A leucine in a loop of cysteine dioxygenase, followed along the chain by a serine and a glycine, is the landmark of the site considered here. The binder is a 68-residue minibinder built from strands and loops. Every structure and every effect on binding described below comes from computation, and none has been measured in an experiment.

Target sequence: MSFIAPNPAPPAKPLAAPLAAMLADIAAAARAPEAERPGRVAAAIAPYLAVPDLLAPGACPCNPERYVRHLLHADPAGGYAVVALAWRPGQMSPVHAHRTWCALGVYRGTLTEGHYAPGTSGTPRQTGSVLRPRGATCHGPADPALIHRLANLSGEEAVSIHVYGVPYERFGADVNLVYAD

Starting binder sequence: MKVTVEVTAESGRTYKLSAKPKENTWPLAQVYDEESGTTFRLFVKIKKGKLQIMLVTQKGKKIETYYL

Computed backbone of the complex, before any changes:
């Protein structure tokens, strides 16, 4: 289970231009047919991962106890929401699959993605891992067989941008299918 | 308390990594073995009286995690 940061109050100032542009591109990509949507959303994120001022300094602080979600945008129609996840060194998600389509990109630092297969006793077995440095994207459908874990195994803080195909208020229950470790 | 882990790289060189546990997981020690191109990172934490020790090796894009 991920911590959910409180929704921020609407900004008193306009959003930074790169962030507003990325959110607009994500919104357009999210209107694609569902089979194409995860890939198009990942492609919408990718150009912004090298933009140094995409997120304001201090906008997505890490939590000392575990990785944390910061809301960037909730689709008014309830079709998806965009969050930044902030990770101190050593913080990781549970081993899980997704209950919805998803896309992500690494904005700062480096994440490691562990891949898993279903185990004979219901405990997933790790099959490999992939380094996801700044600029890397990935995406996928809702599929209980696509089991992974994201972890910050580097020496520096990391931030990743994620889009999940449910309304933000359902992120606690409807995004992850968590496996016992 | 201080946790010390000794690792021998595939180059044959031995390194000692030492760190004091904290409630948050942080990279409190790391070392690079030039001959193998391997970085060793020691993460230690203590939470609710439980000590967890994780050693991470990275060689290029290959990362492996060992819980001790």

Each candidate carries substitutions in the best binder so far, called the parent sequence. At first this is the starting design, which cannot be placed on the target with confidence.

Candidate 1 changes N to L at position 24, in a loop, R to Q at position 41, on strand 4, and V to A at position 56, on strand 5. In this variant, the binder's predicted hold on the target is weaker. The substitutions remove a positive charge, make the loop greasier and shorten a hydrophobic side chain, but neither design docks reliably, so contacts cannot explain the decline.

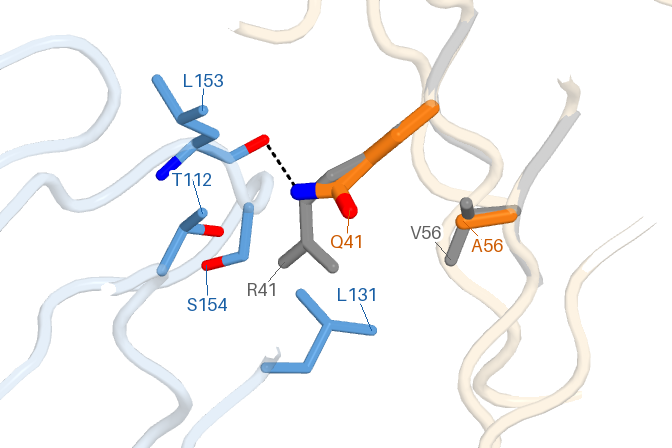
R to Q at position 41 and V to A at position 56 are overlaid near target T112, L131, L153 and S154, with old side chains in gray, new ones in orange and target residues in blue. Each close-up shows one of several predicted models, with close polar atoms joined by dashes; a bond that most other predictions lack is treated as absent in the text.

Candidate 2 changes N to I at position 24, R to E at position 41 and M to I at position 54, on strand 5. The modelling suggests that this probably impairs binding. A charge is reversed and a flexible methionine becomes stiff and branched, while the binder's placement stays uncertain.

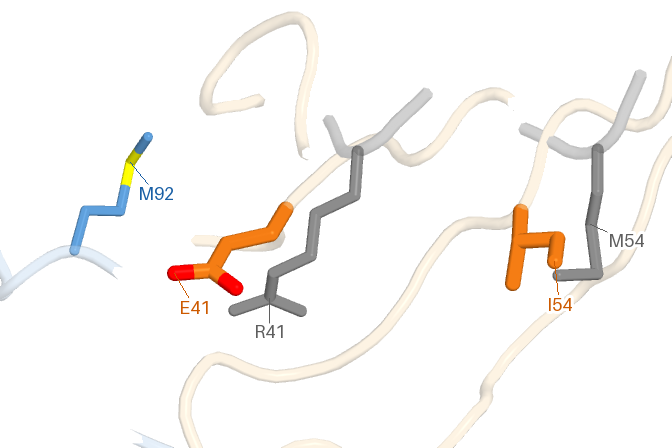
R to E at position 41 and M to I at position 54 are shown with target M92.

Candidate 3 changes M to H at position 54 and Y to F at position 67, on strand 6. Following these substitutions, the target is expected to be bound less well than by the parent sequence. One side chain becomes more polar and the other loses its hydroxyl, with no dependable contacts to interpret.

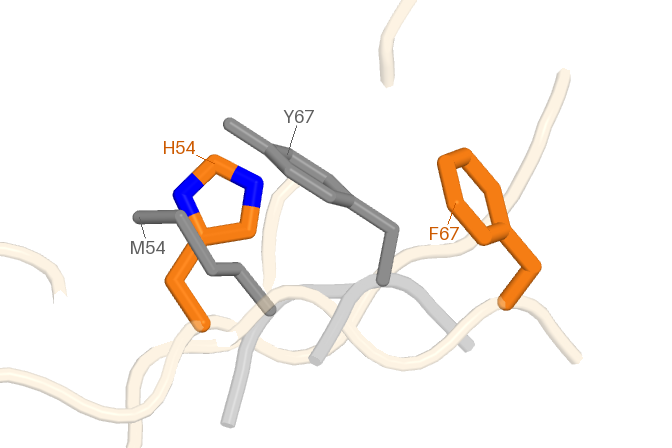
M to H at position 54 and Y to F at position 67 are shown, with no target residue near enough to draw.

Candidate 4 changes F to H at position 43, Q to I at position 58 and T to V at position 65, on strands 4, 5 and 6 respectively. Against the parent sequence, its computed binding is weaker. Again no clear binding mode emerges, and the three effects cannot be separated.

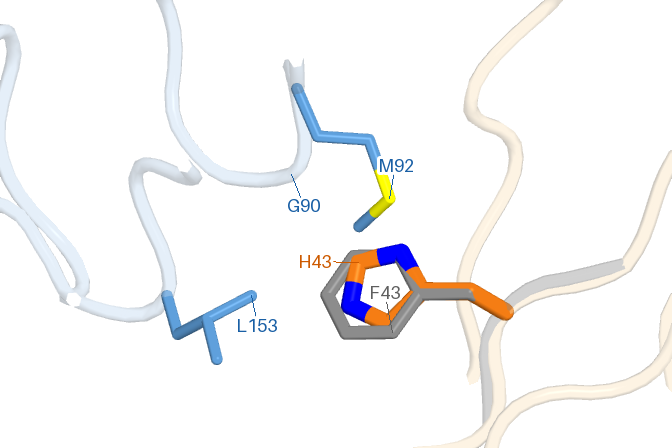
F to H at position 43 is shown with target G90, M92 and L153.

Candidate 5 changes E to D at position 23 and W to F at position 26, both in a loop, and K to E at position 47, on strand 4. Predicted affinity after these substitutions is reduced. Two smaller side chains and a charge reversal leave the docking unresolved, and the starting design remains the parent sequence.

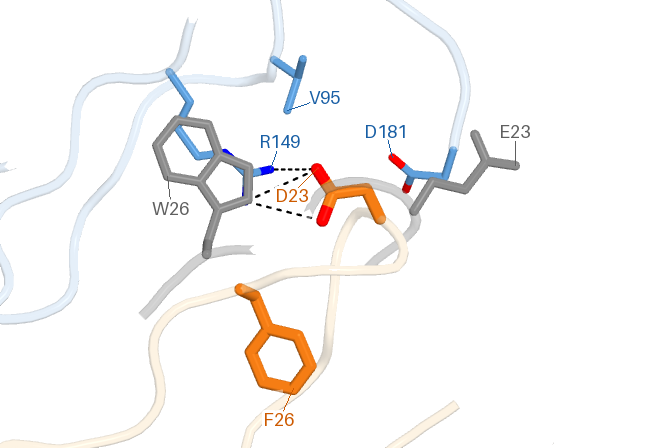
W to F at position 26 and E to D at position 23 are shown with target V95, R149 and D181.

Candidate 6 changes T to E at position 8, on strand 1, and T to V at position 65. In this variant, the binder's modelled hold is far stronger. It now takes a definite position, with V65 resting against target L153 and E8 making no lasting target contact. Valine has a methyl where threonine has a hydroxyl, which plausibly suits a neighbouring leucine. However, candidate 4 also carries V65, and neither substitution is tested alone, so the credit belongs to the pair. Both are carried forward in the new parent sequence.

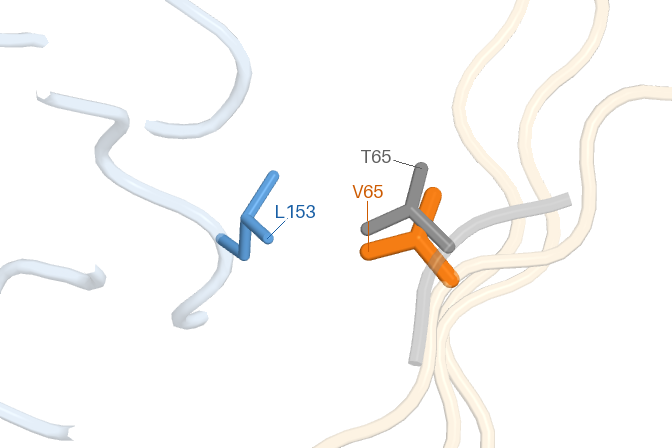
T to V at position 65 is shown with target L153.

Candidate 7 changes N to H at position 24, W to T at position 26 and Q to Y at position 58. The prediction is that this probably impairs binding severely. In the parent sequence, binder N24 lies against target E65, W26 covers target G90 and hydrogen-bonds to its backbone, and Q58 grazes target L131. The candidate no longer docks reliably. Losing the tryptophan may contribute, since glycine leaves its backbone accessible to a broad ring with an NH donor, and threonine has much less reach.

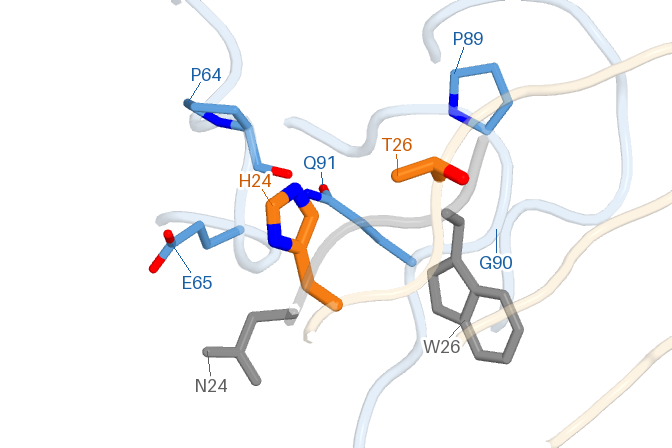
W to T at position 26 and N to H at position 24 are overlaid near target P64, E65, P89, G90 and Q91.

Candidate 8 changes N to Y at position 24, V to N at position 56 and Q to S at position 58. Compared with the parent sequence, predicted binding is much weaker. Binder V56 normally sits against target L153, where a polar amide may be a poor partner, but the candidate's placement is too uncertain to confirm this.

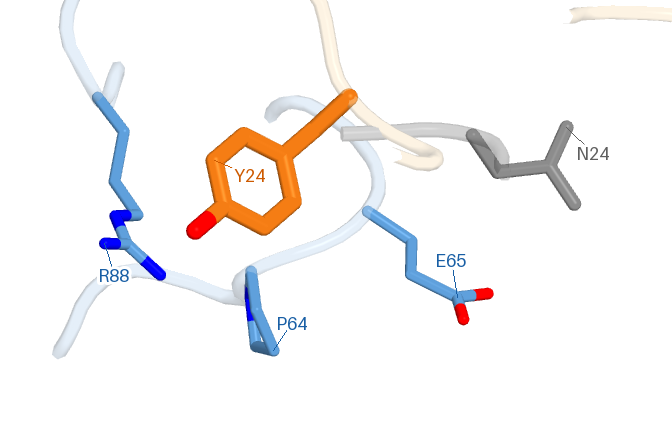
N to Y at position 24 is overlaid near target P64, E65 and R88.

Candidate 9 changes N to Y at position 24, V to I at position 56 and Q to L at position 58. With these, the target is expected to be bound far less well than by the parent sequence. The defined binding mode disappears even though position 56 stays hydrophobic. The bulky tyrosine shared with candidate 8 may fit poorly beside target E65, although nothing isolates it.

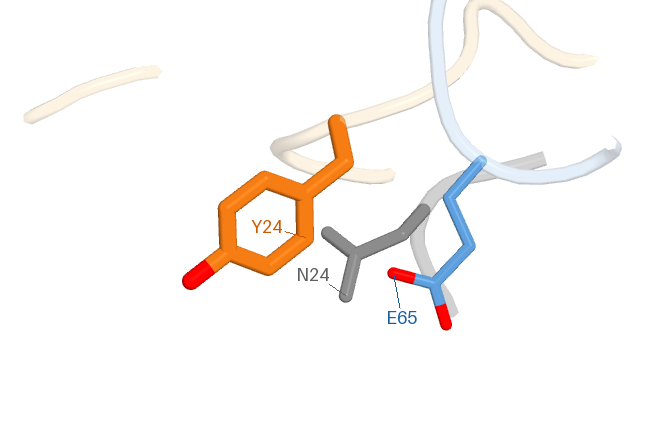
N to Y at position 24 is shown with target E65.

Candidate 10 changes G to K at position 37, on strand 4, and K to E at position 61, in a loop. Computed affinity afterwards is greatly reduced. In the parent sequence, G37 has no persistent target contact and K61 only brushes target L131, so the contacts do not explain why reliable docking is lost.

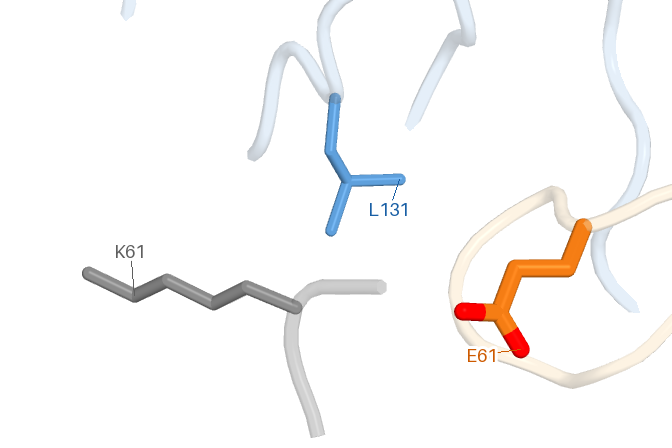
K to E at position 61 is overlaid near target L131.

Candidate 11 changes P to Q at position 27, on strand 3, T to I at position 57, on strand 5, and K to E at position 61. In this variant, the predicted hold on the target is far stronger. Positions 27 and 57 make no consistent target contact before or after, E61 brushes target L131 as lysine does, and binder V65 loses its contact with target L153. The contacts therefore do not account for the gain. Removing a strand proline and adding a strand-favoring isoleucine may steady the sheet. E61 also appears in candidate 10, so its own effect is unclear. All three substitutions pass into the parent sequence.

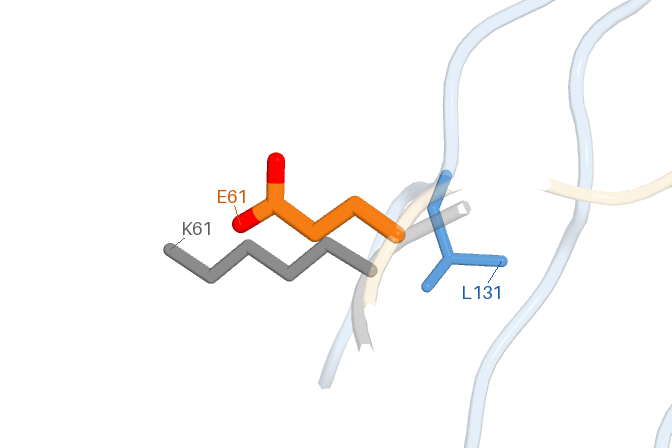
K to E at position 61 is shown with target L131.

Candidate 12 changes N to G at position 24 and R to Y at position 41. By the modelling, this probably impairs binding greatly. Binder N24 packs against target E65, whereas G24 only skims P64 and E65. Binder Y41 keeps arginine's contact with target S154 and adds G155, but lacks its hydrogen bond to the L153 backbone. Either loss may outweigh the added packing.

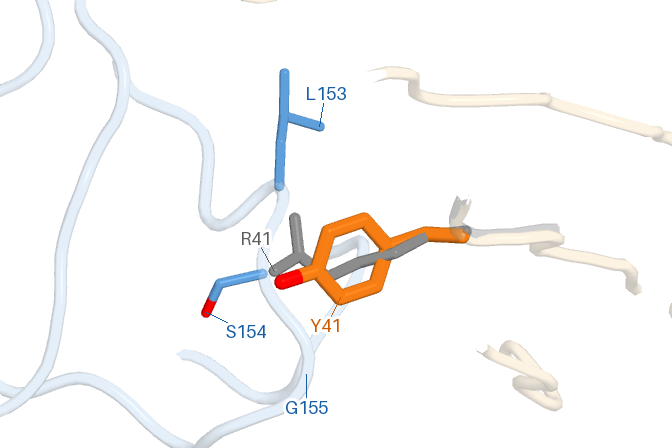
R to Y at position 41 is shown with target L153, S154 and G155.

Candidate 13 changes L to A at position 28, on strand 3, and F to I at position 43. Following this pair, the target is expected to be bound much more weakly than by the parent sequence. Binder L28 normally meets target G155, while F43 spans target P89, G90 and L153. The candidate has no trustworthy placement, perhaps because smaller side chains cannot fill the space against these loops.

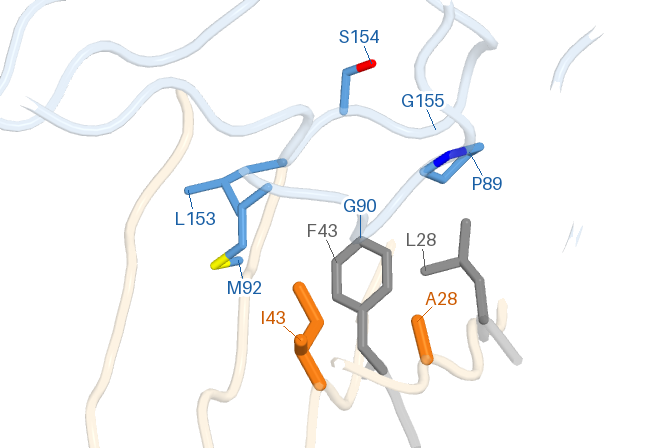
F to I at position 43 and L to A at position 28 are shown with target P89, G90, M92, L153, S154 and G155.

Candidate 14 changes L to N at position 28, R to E at position 41 and M to L at position 54. Against the parent sequence, computed binding is far weaker. Docking again becomes uncertain. Glutamate cannot donate the hydrogen bond that binder R41 makes to the target backbone, asparagine puts a polar group by target G155, and leucine may not reproduce the fit of M54 against target M92 and L153. Any of these could contribute.

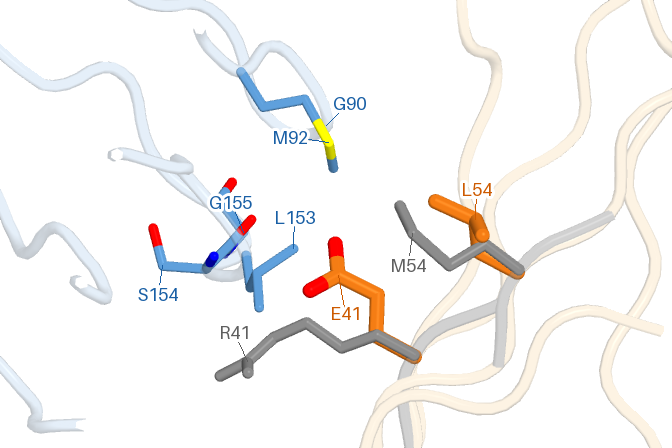
M to L at position 54 and R to E at position 41 are overlaid near target G90, M92, L153, S154 and G155.

Candidate 15 changes F to Y at position 43, G to A at position 60, in a loop, and I to Y at position 63, on strand 6. Predicted affinity after these substitutions is sharply reduced. Binder Y43 keeps phenylalanine's packing and adds hydrogen bonds to the backbone of target L153 and S154. Binder Y63 retains contact with L153 and reaches target L131, and binder T25 gains a hydrogen bond to the backbone of target P64. Only the faint contact between position 60 and L131 is lost, so the contacts leave the drop unexplained. Strain or the cost of burying hydroxyls may be responsible.

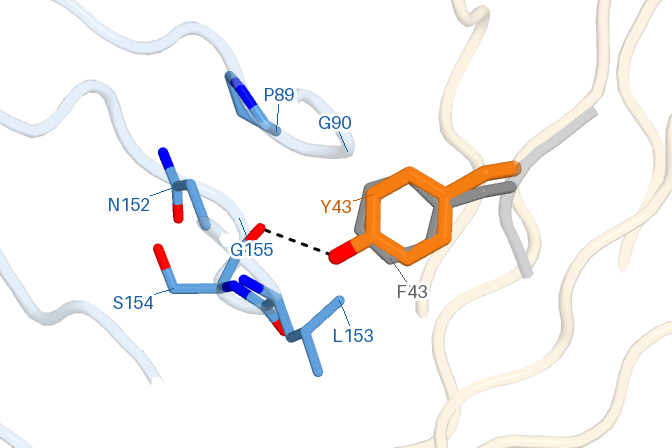
F to Y at position 43 is shown with target P89, G90, N152, L153, S154 and G155.

The best design overall is candidate 11, which has a confidently modelled interface and far stronger predicted binding than the start. It carries E8, Q27, I57, E61 and V65.

Final binder sequence: MKVTVEVEAESGRTYKLSAKPKENTWQLAQVYDEESGTTFRLFVKIKKGKLQIMLVIQKGEKIEVYYL

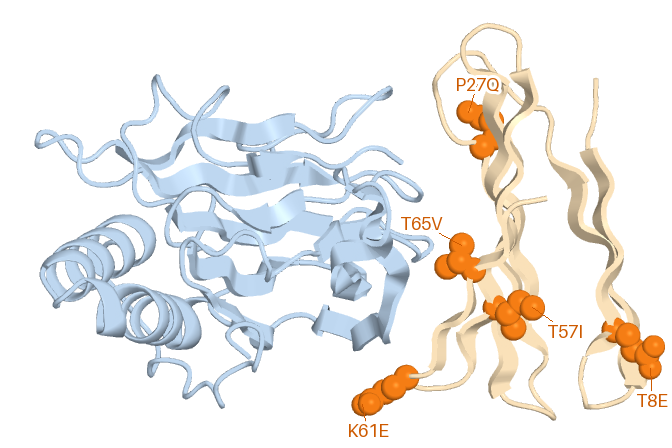
The whole final complex is shown with the target in pale blue, the binder in pale orange and the side chains that differ from the start as orange spheres.

The predictions favor a binder that surrounds target L153 with hydrophobic side chains: an aromatic F43 that also reaches P89 and G90, a flexible M54 that also meets M92, and aliphatic V56 and I63. Binder L28 extends this patch to target G155. They also favor large hydrogen-bond donors facing the target backbone, W26 at G90 and R41 at L153, with the compact polar N24 and T25 against target E65 and P64.

The predictions argue against shrinking positions 26, 28 and 43, replacing R41 or N24, and adding polar groups around target L153, although all of this evidence comes from combined substitutions. Extra contacts alone do not secure better predicted binding. The favored designs keep the central interface residues intact and vary positions at the rim or away from the target.